A glycine in a surface loop of the protein GrpE, from an unclassified Candidatus Micrarchaeota, has no side chain to offer, yet its backbone is hydrogen bonded to the starting nanobody. Around it lie short strands, another loop and charged helical surfaces. All structures and outcomes here are a model's forecasts, untested by experiment.

Target: MKREEGEEGKKREKNERERQRIKRKKNGSELALNRGGLEDMDKGKETAQEAKKAEASEKPQEEKFAELTEKYLRLAAEFDNYKKRIEKEKGMLVRIGEEKAVSALLPVLDDLEGAREAVKEENARKGIEMLKQKVWGVLQKEGLVKVRSEGKFDENLHEAVMSEKGEEEGKITKVILEGYAFRGKVIRHAKVCVSKKEGGN

Starting nanobody: QVQLVESGGGLVQPGGSLRLSCAASGFTFSKYMMNWYRQVPGQGLEWVTSIIKDVDPYYADSVKGRFTVSRDNPKSTVSLQMNSLKPEDTGVYYCMANNSKNYGDDHWGQGTQVTVSS

In silico complex, binder last:
């Protein structure tokens, strides 16, 4: 509560505020005055001294408490904002780590295809194919997809590593190495061959 | 100066629909991949869907068939149509933009609240 009237003050300032409080708090002071006759004057002096001590103690203490309360509320609000920011940043960092881990697995996917092609024994090849499909299925379920491997070259998805003659400029003609995106980020550009309109080597 | 502003969140009953929109400014929109993520109460940040240009949207398993992402490059907006909403879809939905050439330059919006409850 920020009703600070009459809570501050030196004796001179208190006298000025006492006159103002009398104008503003007529009922309370008048009721206490009426009830408190002569007995209240003697207890009034002790009560005035105790009220003065309590008032002086309460005013510095109340001002410190109000100041501490305001600082606490500001700190609590700042801490809540910091917690929200940290939770968001933690999610972003976890995402970056997951991207790097999946990126590190892409050569394993490439090697599984190579191994499948190299193995001639039917049971072993079938086993490698099943492993490849399982690994792909797990990663695809987590958000791994192949980037587009046809149509126009797009520098955000592809890296042109060769070119050849063609009717259109910048069309993908062959995929040399598959590209991948993970949860909306391209973690490896596809390495592609693109056509060149002028055609000469 | 990059800014992403999500809108369209609100309260909806299970089975209802909402359409979220994300308005982008401060970068060349057509060069960025656009994404929706959500912060679900008690869980971390969850990927929802991505659209790499206009061609190949893809989705988390939990939303496949119910959510559709689209983008409008001339208006620099990406939208998320959410149908057949479930209480599990409750969360703060964030729009995110990134450019594949720069791993550290993800741009995030402030989020819009979606609440699905009876």
């Amino acid at each position: 509560m920020k009703r600070e009237e009459g809570e501050e003050g030196k004796k001179r300032e208190k006298n000025e505020r006492e006159r103002q409080r009398i104008k503003r708090k007529k009922n309370g002071s008048e009721l206490a005055l009426n009830r408190g006759g002569l007995e209240d004057m003697d207890k009034g002096k002790e009560t005035a001294q105790e009220a003065k001590k309590a008032e002086a103690s309460e005013k510095p203490q109340e001002e410190k408490f109000a100041e501490l309360t305001e600082k606490y509320l500001r700190l609590a609000a700042e801490f809540d904002n910091y917690k929200k920011r940290i939770e968001k940043e933690k999610g972003m960092l976890v995402r970056i780590g997951e991207e790097k881990a999946v990126s590190a697995l892409l050569p394993v996917l490439d090697d599984l295809e190579g191994a499948r092609e190299a193995v001639k024994e039917e049971n072993a090849r079938k086993g490698i194919e099943m492993l490849k499909q399982k690994v792909w299925g797990v990663l695809q379920k987590e958000g791994l997809v192949k980037v587009r491997s046809e149509g126009k070259f797009d520098e955000n998805l592809h890296e042109a590593v060769m070119s050849e003659k063609g009717e259109e400029e910048g069309k993908i003609t062959k995929v040399i190495l598959e590209g991948y995106a993970f949860r909306g980020k391209v973690i490896r550009h596809a390495k592609v061959c693109v056509s060149k309109k002028e055609g000469g080597n | 100066q990059v800014q992403l502003v999500e809108s369209g969140g609100g309260l909806v009953q299970p089975g209802g629909s909402l359409r979220l929109s994300c308005a982008a400014s401060g970068f060349t929109f057509s060069k960025y991949m656009m994404n929706w993520y959500r912060q679900v109460p008690g869980q971390g940040l969850e990927w929802v869907t991505s659209i790499i240009k206009d061609v190949d949207p893809y989705y988390a398993d939990s939303v496949k068939g119910r959510f559709t992402v689209s983008r409008d490059n001339p208006k620099s907006t990406v939208s998320l149509q959410m149908n057949s909403l479930k209480p599990e879809d409750t969360g703060v939905y964030y729009c995110m933009a990134n450019n594949s050439k720069n791993y550290g330059d993800d741009h995030w919006g402030q989020g819009t609240q979606v609440t699905v409850s009876s």

Numbering runs sequentially along each chain, not by an antibody scheme. Each mutant is built on and compared with the best design so far, the template.

Problem: Lys101 in the binder's CDR3 forms a salt bridge with the target's Glu155. What happens on swapping lysine 101 to arginine?

Solution: The mutant is predicted to bind better and becomes the template. Arg101 pairs with the target's Glu99 instead, rests against Val186 and Ile187, and hydrogen bonds to the Ile187 backbone. Its broad, charged tip probably offers more ways to engage this surface.

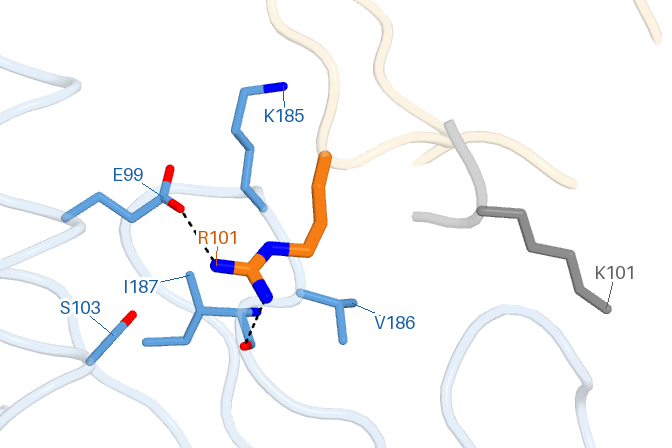
Lysine 101 to arginine near the target's Glu99, Val186 and Ile187, with the old side chain gray, the new one orange and the target blue. Each close-up shows one of several predicted models, with close polar atoms joined by dashes; the text follows the consensus of the predictions, so the two can differ.

Problem: Binder Arg101 now reaches the target's Glu99, Val186 and Ile187. How does swapping arginine 101 to histidine fare?

Solution: It falls far behind in the prediction, and the model cannot place it reliably. Histidine is shorter and mostly uncharged, so it may be unable to reach and pair with nearby acids. Arginine stays.

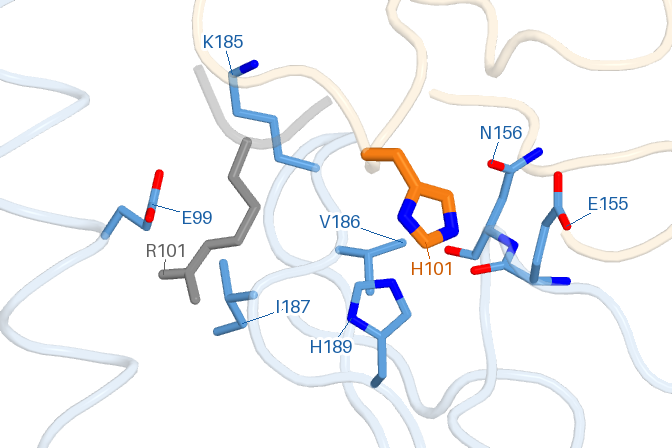
Arginine 101 to histidine, with the target's Glu99, Glu155, Val186 and Ile187.

Problem: In CDR3, Tyr103 lies against the target's Ile96, Glu99 and Lys185, hydrogen bonding to Glu99, while Asp106 pairs with Lys185. What follows from tyrosine 103 to aspartate with aspartate 106 to tyrosine?

Solution: The pair is expected to hurt badly and is dropped. No dependable pose emerges. An acid near Glu99 could be repelled, and a salt bridge is removed, but the two effects cannot be separated.

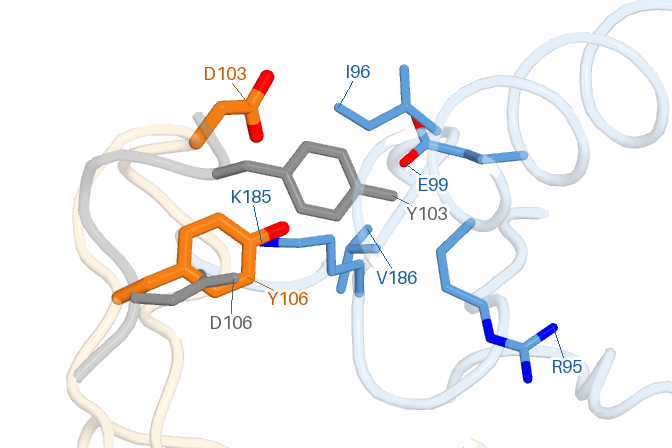
Tyrosine 103 to aspartate and aspartate 106 to tyrosine, with the target's Arg95, Glu99 and Lys185.

Problem: Tyr58 in CDR2 touches the target's Gly143, Val145 and Arg183 and hydrogen bonds to the backbone of Arg183 and Gly184. What about tyrosine 58 to phenylalanine, together with tyrosine 103 to lysine at the Glu99 contact?

Solution: The modelled interaction gets weaker, so the template stands. Phe58 keeps only Val145, Lys103 finds no lasting partner, and binder Arg101 loses Glu99. The missing hydroxyl at 58 is a plausible cause, though either swap could contribute.

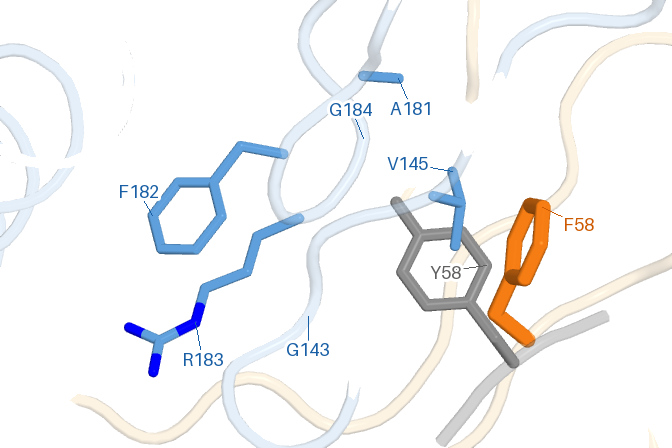
Tyrosine 58 to phenylalanine, with the target's Val145, Arg183 and Gly184.

Problem: Asp54 in CDR2 forms a salt bridge with the target's Arg148 but also sits near the like-charged Asp154. What does aspartate 54 to valine do?

Solution: By the model, this mutant is much less likely to bind, and it is discarded. Its pose is uncertain. Losing the Arg148 pairing may cost more than easing the repulsion gains.

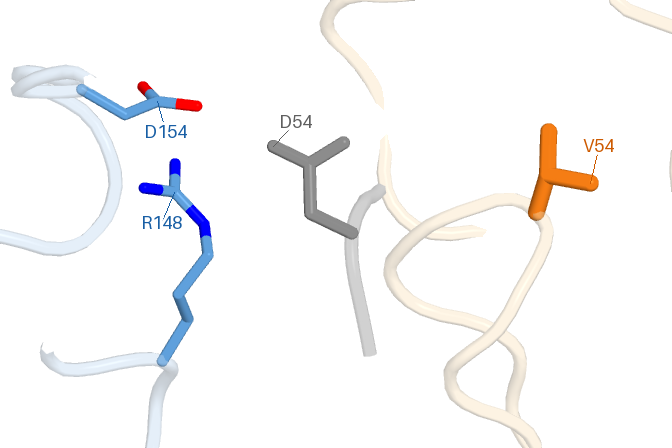
Aspartate 54 to valine, with the target's Arg148 and Asp154.

Problem: Ile52 in CDR2 only grazes the target's Val145, Leu157 and Ala181. What is the effect of isoleucine 52 to phenylalanine?

Solution: Predicted binding is worse, and isoleucine stays. The ring does settle against that hydrophobic patch, and binder Val55 meets the target's Arg148. These added contacts do not explain the decline.

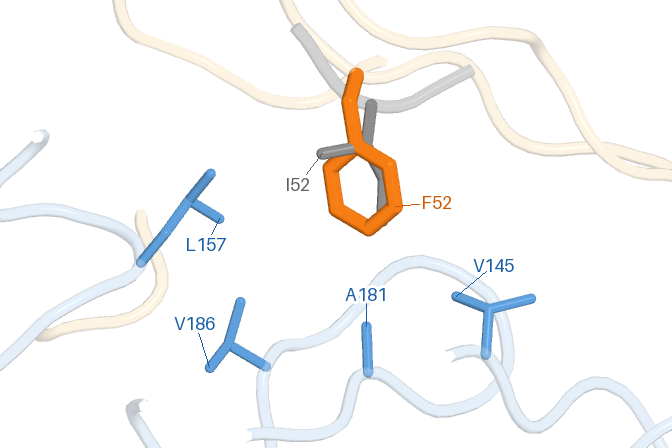
Isoleucine 52 to phenylalanine, with the target's Val145, Leu157 and Ala181.

Problem: Lys31 in CDR1 hydrogen bonds through its backbone to the target's Asn156, and binder Asp106 pairs with Lys185. How do lysine 31 to asparagine and aspartate 106 to glutamate fare together?

Solution: This mutant comes out ahead in the prediction, and both swaps enter the template. Asn31 just brushes Asn156, while Glu106 pairs with the target's Arg95 as well as Lys185. Binder Arg101 loses Glu99. Glutamate's longer reach may help, but neither swap is tested alone.

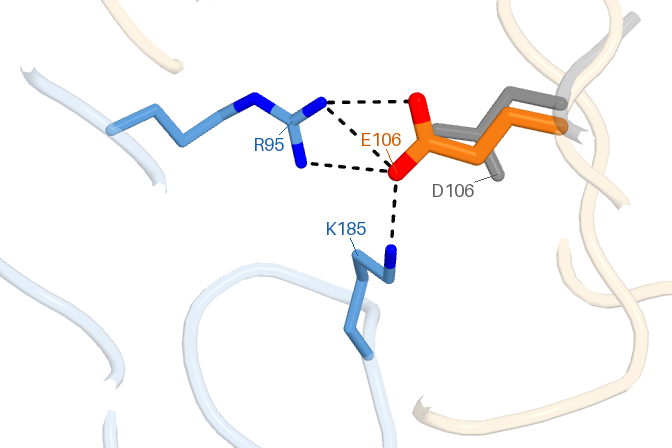
Aspartate 106 to glutamate, with the target's Arg95 and Lys185.

Problem: Asn98 in CDR3 hydrogen bonds to the backbone of the target's Gly184. What comes of asparagine 98 to aspartate?

Solution: The modelled interaction weakens sharply, so asparagine remains. Asp98 leans on the target's Lys185 without a salt bridge, and the Gly184 bond is gone. Aspartate cannot donate a hydrogen bond to a backbone carbonyl, and its charge may be costly to bury.

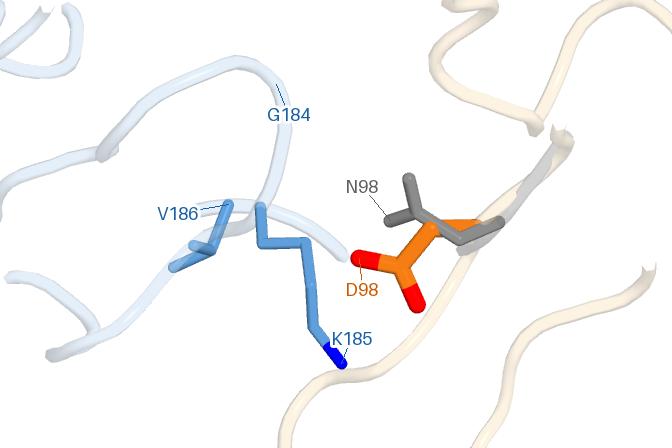
Asparagine 98 to aspartate, with the target's Gly184, Lys185 and Val186.

Problem: Binder Tyr103 still contacts the target's Ile96, Glu99 and Lys185. What happens with tyrosine 103 to glycine?

Solution: The swap is expected to help and is carried forward. Gly103 has no persistent target contact, but binder Met33 now meets Asn156, and binder Ser100 touches Val186 and bonds through its backbone to His189. Glycine's flexibility may let CDR3 settle differently, which aspartate or lysine might not allow.

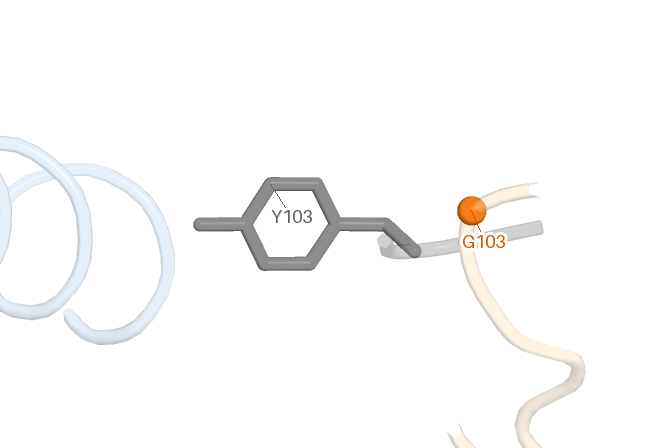
Tyrosine 103 to glycine, with no target residue close enough to be drawn.

Problem: Binder Asn98 retains its bond to the target's Gly184 backbone. What does asparagine 98 to glutamine do?

Solution: This mutant is predicted to bind far worse and is set aside. Gln98 touches the target's Lys185 and bonds to that backbone instead, while binder Tyr58 loses a hydrogen bond to Gly143. The longer side chain probably shifts the local fit.

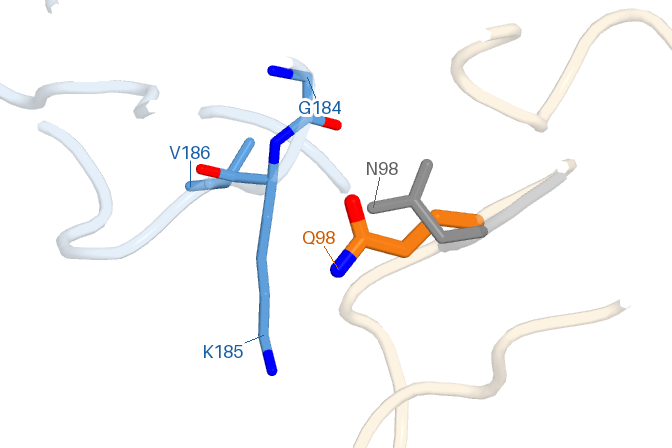
Asparagine 98 to glutamine, with the target's Gly184, Lys185 and Val186.

Problem: In CDR3, Asn98 bonds to the target's Gly184, Asn99 skims Asn156, and Arg101 now touches Asn156 and pairs with Glu155. What about asparagine 98 to alanine, asparagine 99 to glycine and arginine 101 to lysine together?

Solution: The prediction is about level, and the template is kept. Ala98 lightly touches Gly184 and Lys185, Gly99 and Lys101 hold no stable contacts, and binder Asn35 meets Gly184. The bond from 98 is dispensable in this combination, perhaps because alanine is small and uncharged, though the swaps could offset one another.

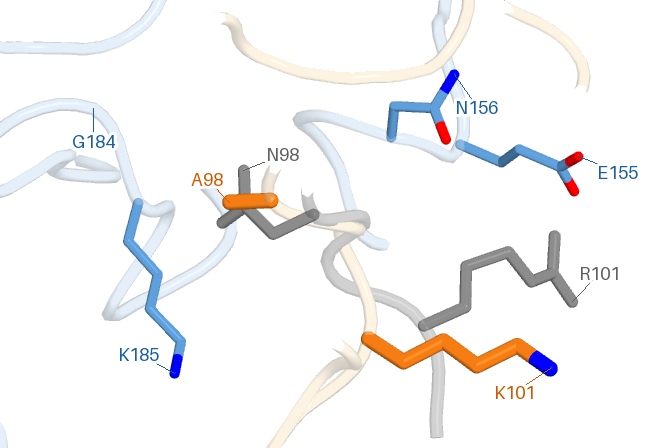
Arginine 101 to lysine and asparagine 98 to alanine, with the target's Glu155, Asn156, Gly184 and Lys185.

Problem: Met33 in CDR1 rests on the target's Asn156. How does methionine 33 to tyrosine fare?

Solution: The model rates it less likely to bind, so methionine stays. Tyr33 makes only glancing contact with the target's Asn156, Leu157, Gly184 and Val186, and the binder's bonds to Gly143 and His189 disappear. A rigid ring may be too bulky here.

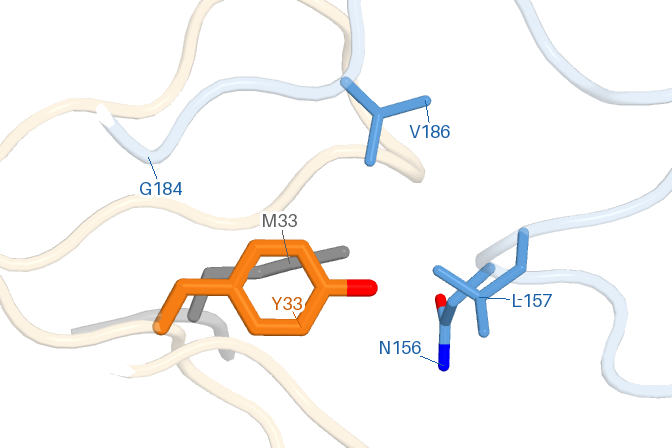
Methionine 33 to tyrosine, with the target's Asn156, Leu157, Gly184 and Val186.

Problem: With binder Asn98 bonded to the target's Gly184, what follows from asparagine 98 to leucine?

Solution: It comes out far behind in the prediction and is not kept. Leu98 lies against the target's Lys185, and the bonds to Gly184, Gly143 and His189 are lost. Taken with aspartate, glutamine and alanine, this suggests a tight spot that resists extra bulk or negative charge.

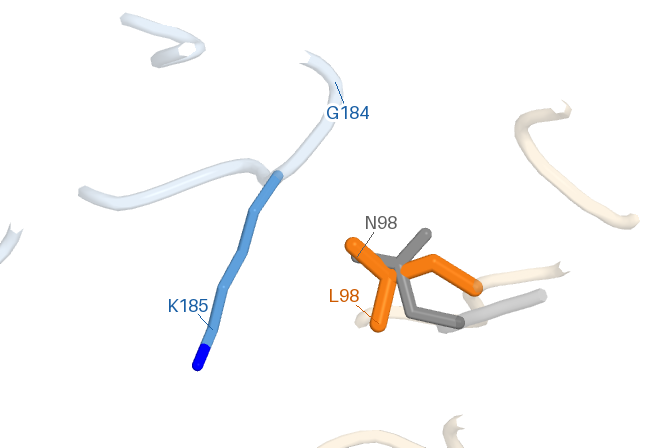
Asparagine 98 to leucine, with the target's Gly184 and Lys185.

Problem: Binder Tyr58 bonds to the backbone of the target's Gly143, Arg183 and Gly184, and binder Glu106 pairs with Arg95. What do tyrosine 58 to arginine and glutamate 106 to arginine do?

Solution: Together they are expected to hurt greatly, and neither is adopted. The model finds no trustworthy pose. Each puts positive charge near a target arginine, Arg183 or Arg95, so either could be responsible.

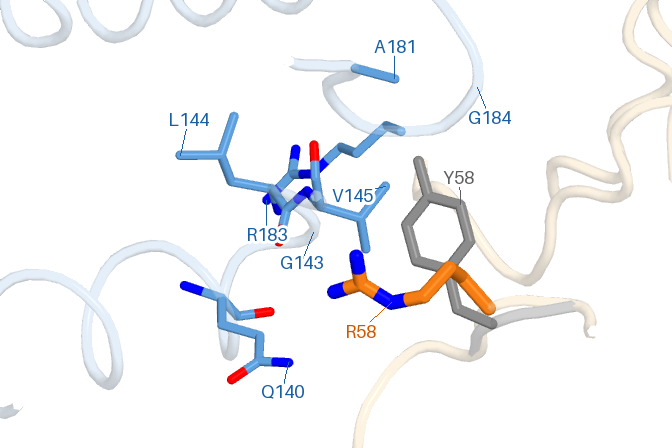
Tyrosine 58 to arginine, with the target's Gly143, Val145, Arg183 and Gly184.

Problem: Besides its backbone bonds, binder Tyr58 lies against the target's Gly143, Val145 and Arg183. What does tyrosine 58 to phenylalanine do alone?

Solution: The modelled interaction gets much weaker, and tyrosine is retained. Phe58 touches only Val145, and binder Ser100 loses its bond to His189. Since only the hydroxyl is removed, that group probably anchors the ring to the target's backbone.

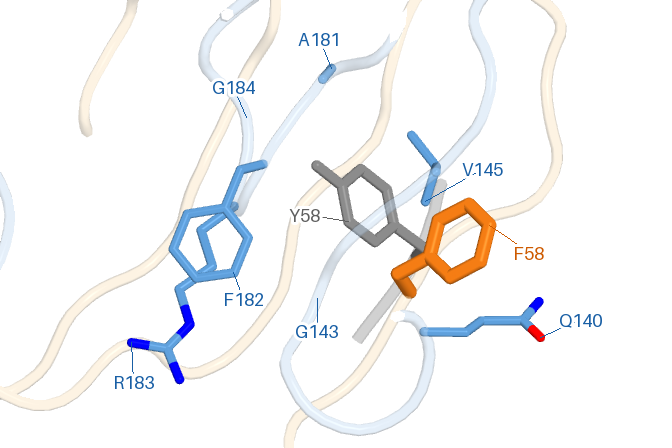
Tyrosine 58 to phenylalanine, with the target's Gly143, Val145, Arg183 and Gly184.

Problem: Binder Met33 touches the target's Asn156, Lys53 in CDR2 pairs with Asp154, and binder Ser100 contacts Asn156, Val186 and His189. What comes of methionine 33 to isoleucine, lysine 53 to tyrosine and serine 100 to methionine?

Solution: The mutant is predicted to bind better and becomes the template. Ile33 sits against Gly184 and Lys185, Tyr53 hydrogen bonds to Asp154 and Asn156, and Met100 covers Asn156 and Val186 while keeping the backbone bond to His189. Binder Asn31 also bonds to Asn156, though Tyr58 loses its bonds to Gly143 and Arg183. A closer fit around the target's loops may explain the gain, but no single swap can be credited.

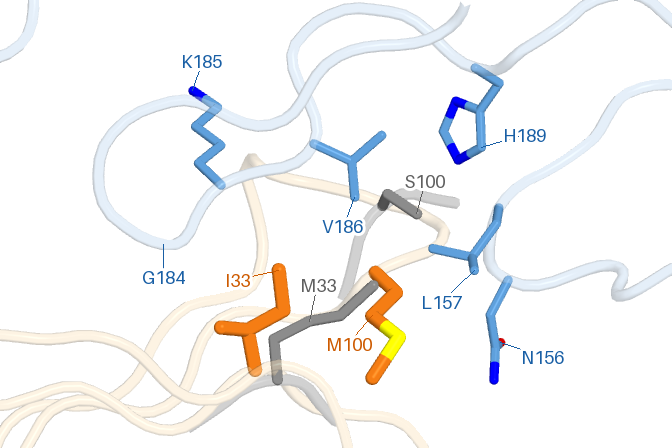
Serine 100 to methionine and methionine 33 to isoleucine, with the target's Asn156, Gly184, Lys185, Val186 and His189.

This last mutant is the best overall, far ahead of the start in the prediction and with a confidently modelled interface. It carries Asn31, Ile33, Tyr53, Met100, Arg101, Gly103 and Glu106.

Final nanobody: QVQLVESGGGLVQPGGSLRLSCAASGFTFSNYIMNWYRQVPGQGLEWVTSIIYDVDPYYADSVKGRFTVSRDNPKSTVSLQMNSLKPEDTGVYYCMANNMRNGGDEHWGQGTQVTVSS

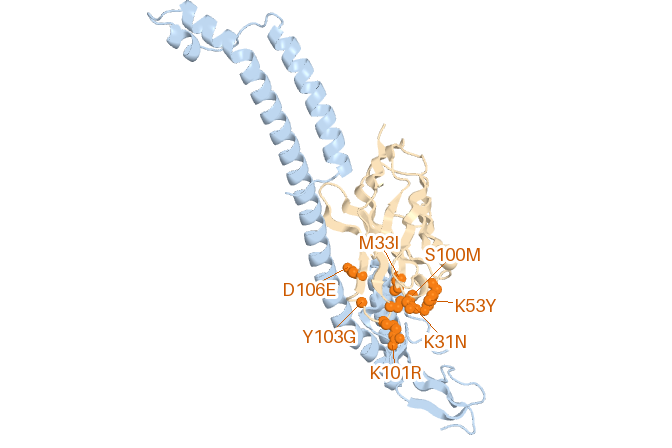
The final complex, with the target pale blue, the binder pale orange and side chains that differ from the start as orange spheres.

The predictions favor a binder that hydrogen bonds to the target's backbone around Gly184, through Ser50 and especially the hydroxyl of Tyr58. Nearby, binder position 98 suits a small, neutral side chain such as asparagine. They also favor arginine at 101 near the target's acids, flexible glycine at 103 and aspartate at 54. With support only from combined swaps, they favor an acid at 106 facing the target's Arg95, hydrogen bonders at 31 and 53 facing Asn156, and nonaromatic hydrophobic residues at 33 and 100. The binder's framework residues Tyr37, Leu45, Trp47, Tyr94 and Trp108, never varied, supply much of the remaining contact.

The predictions argue against aromatic rings at 33 or 52, valine at 54, loss of the hydroxyl at 58, extra bulk or negative charge at 98, histidine at 101, and arginines placed together at 58 and 106.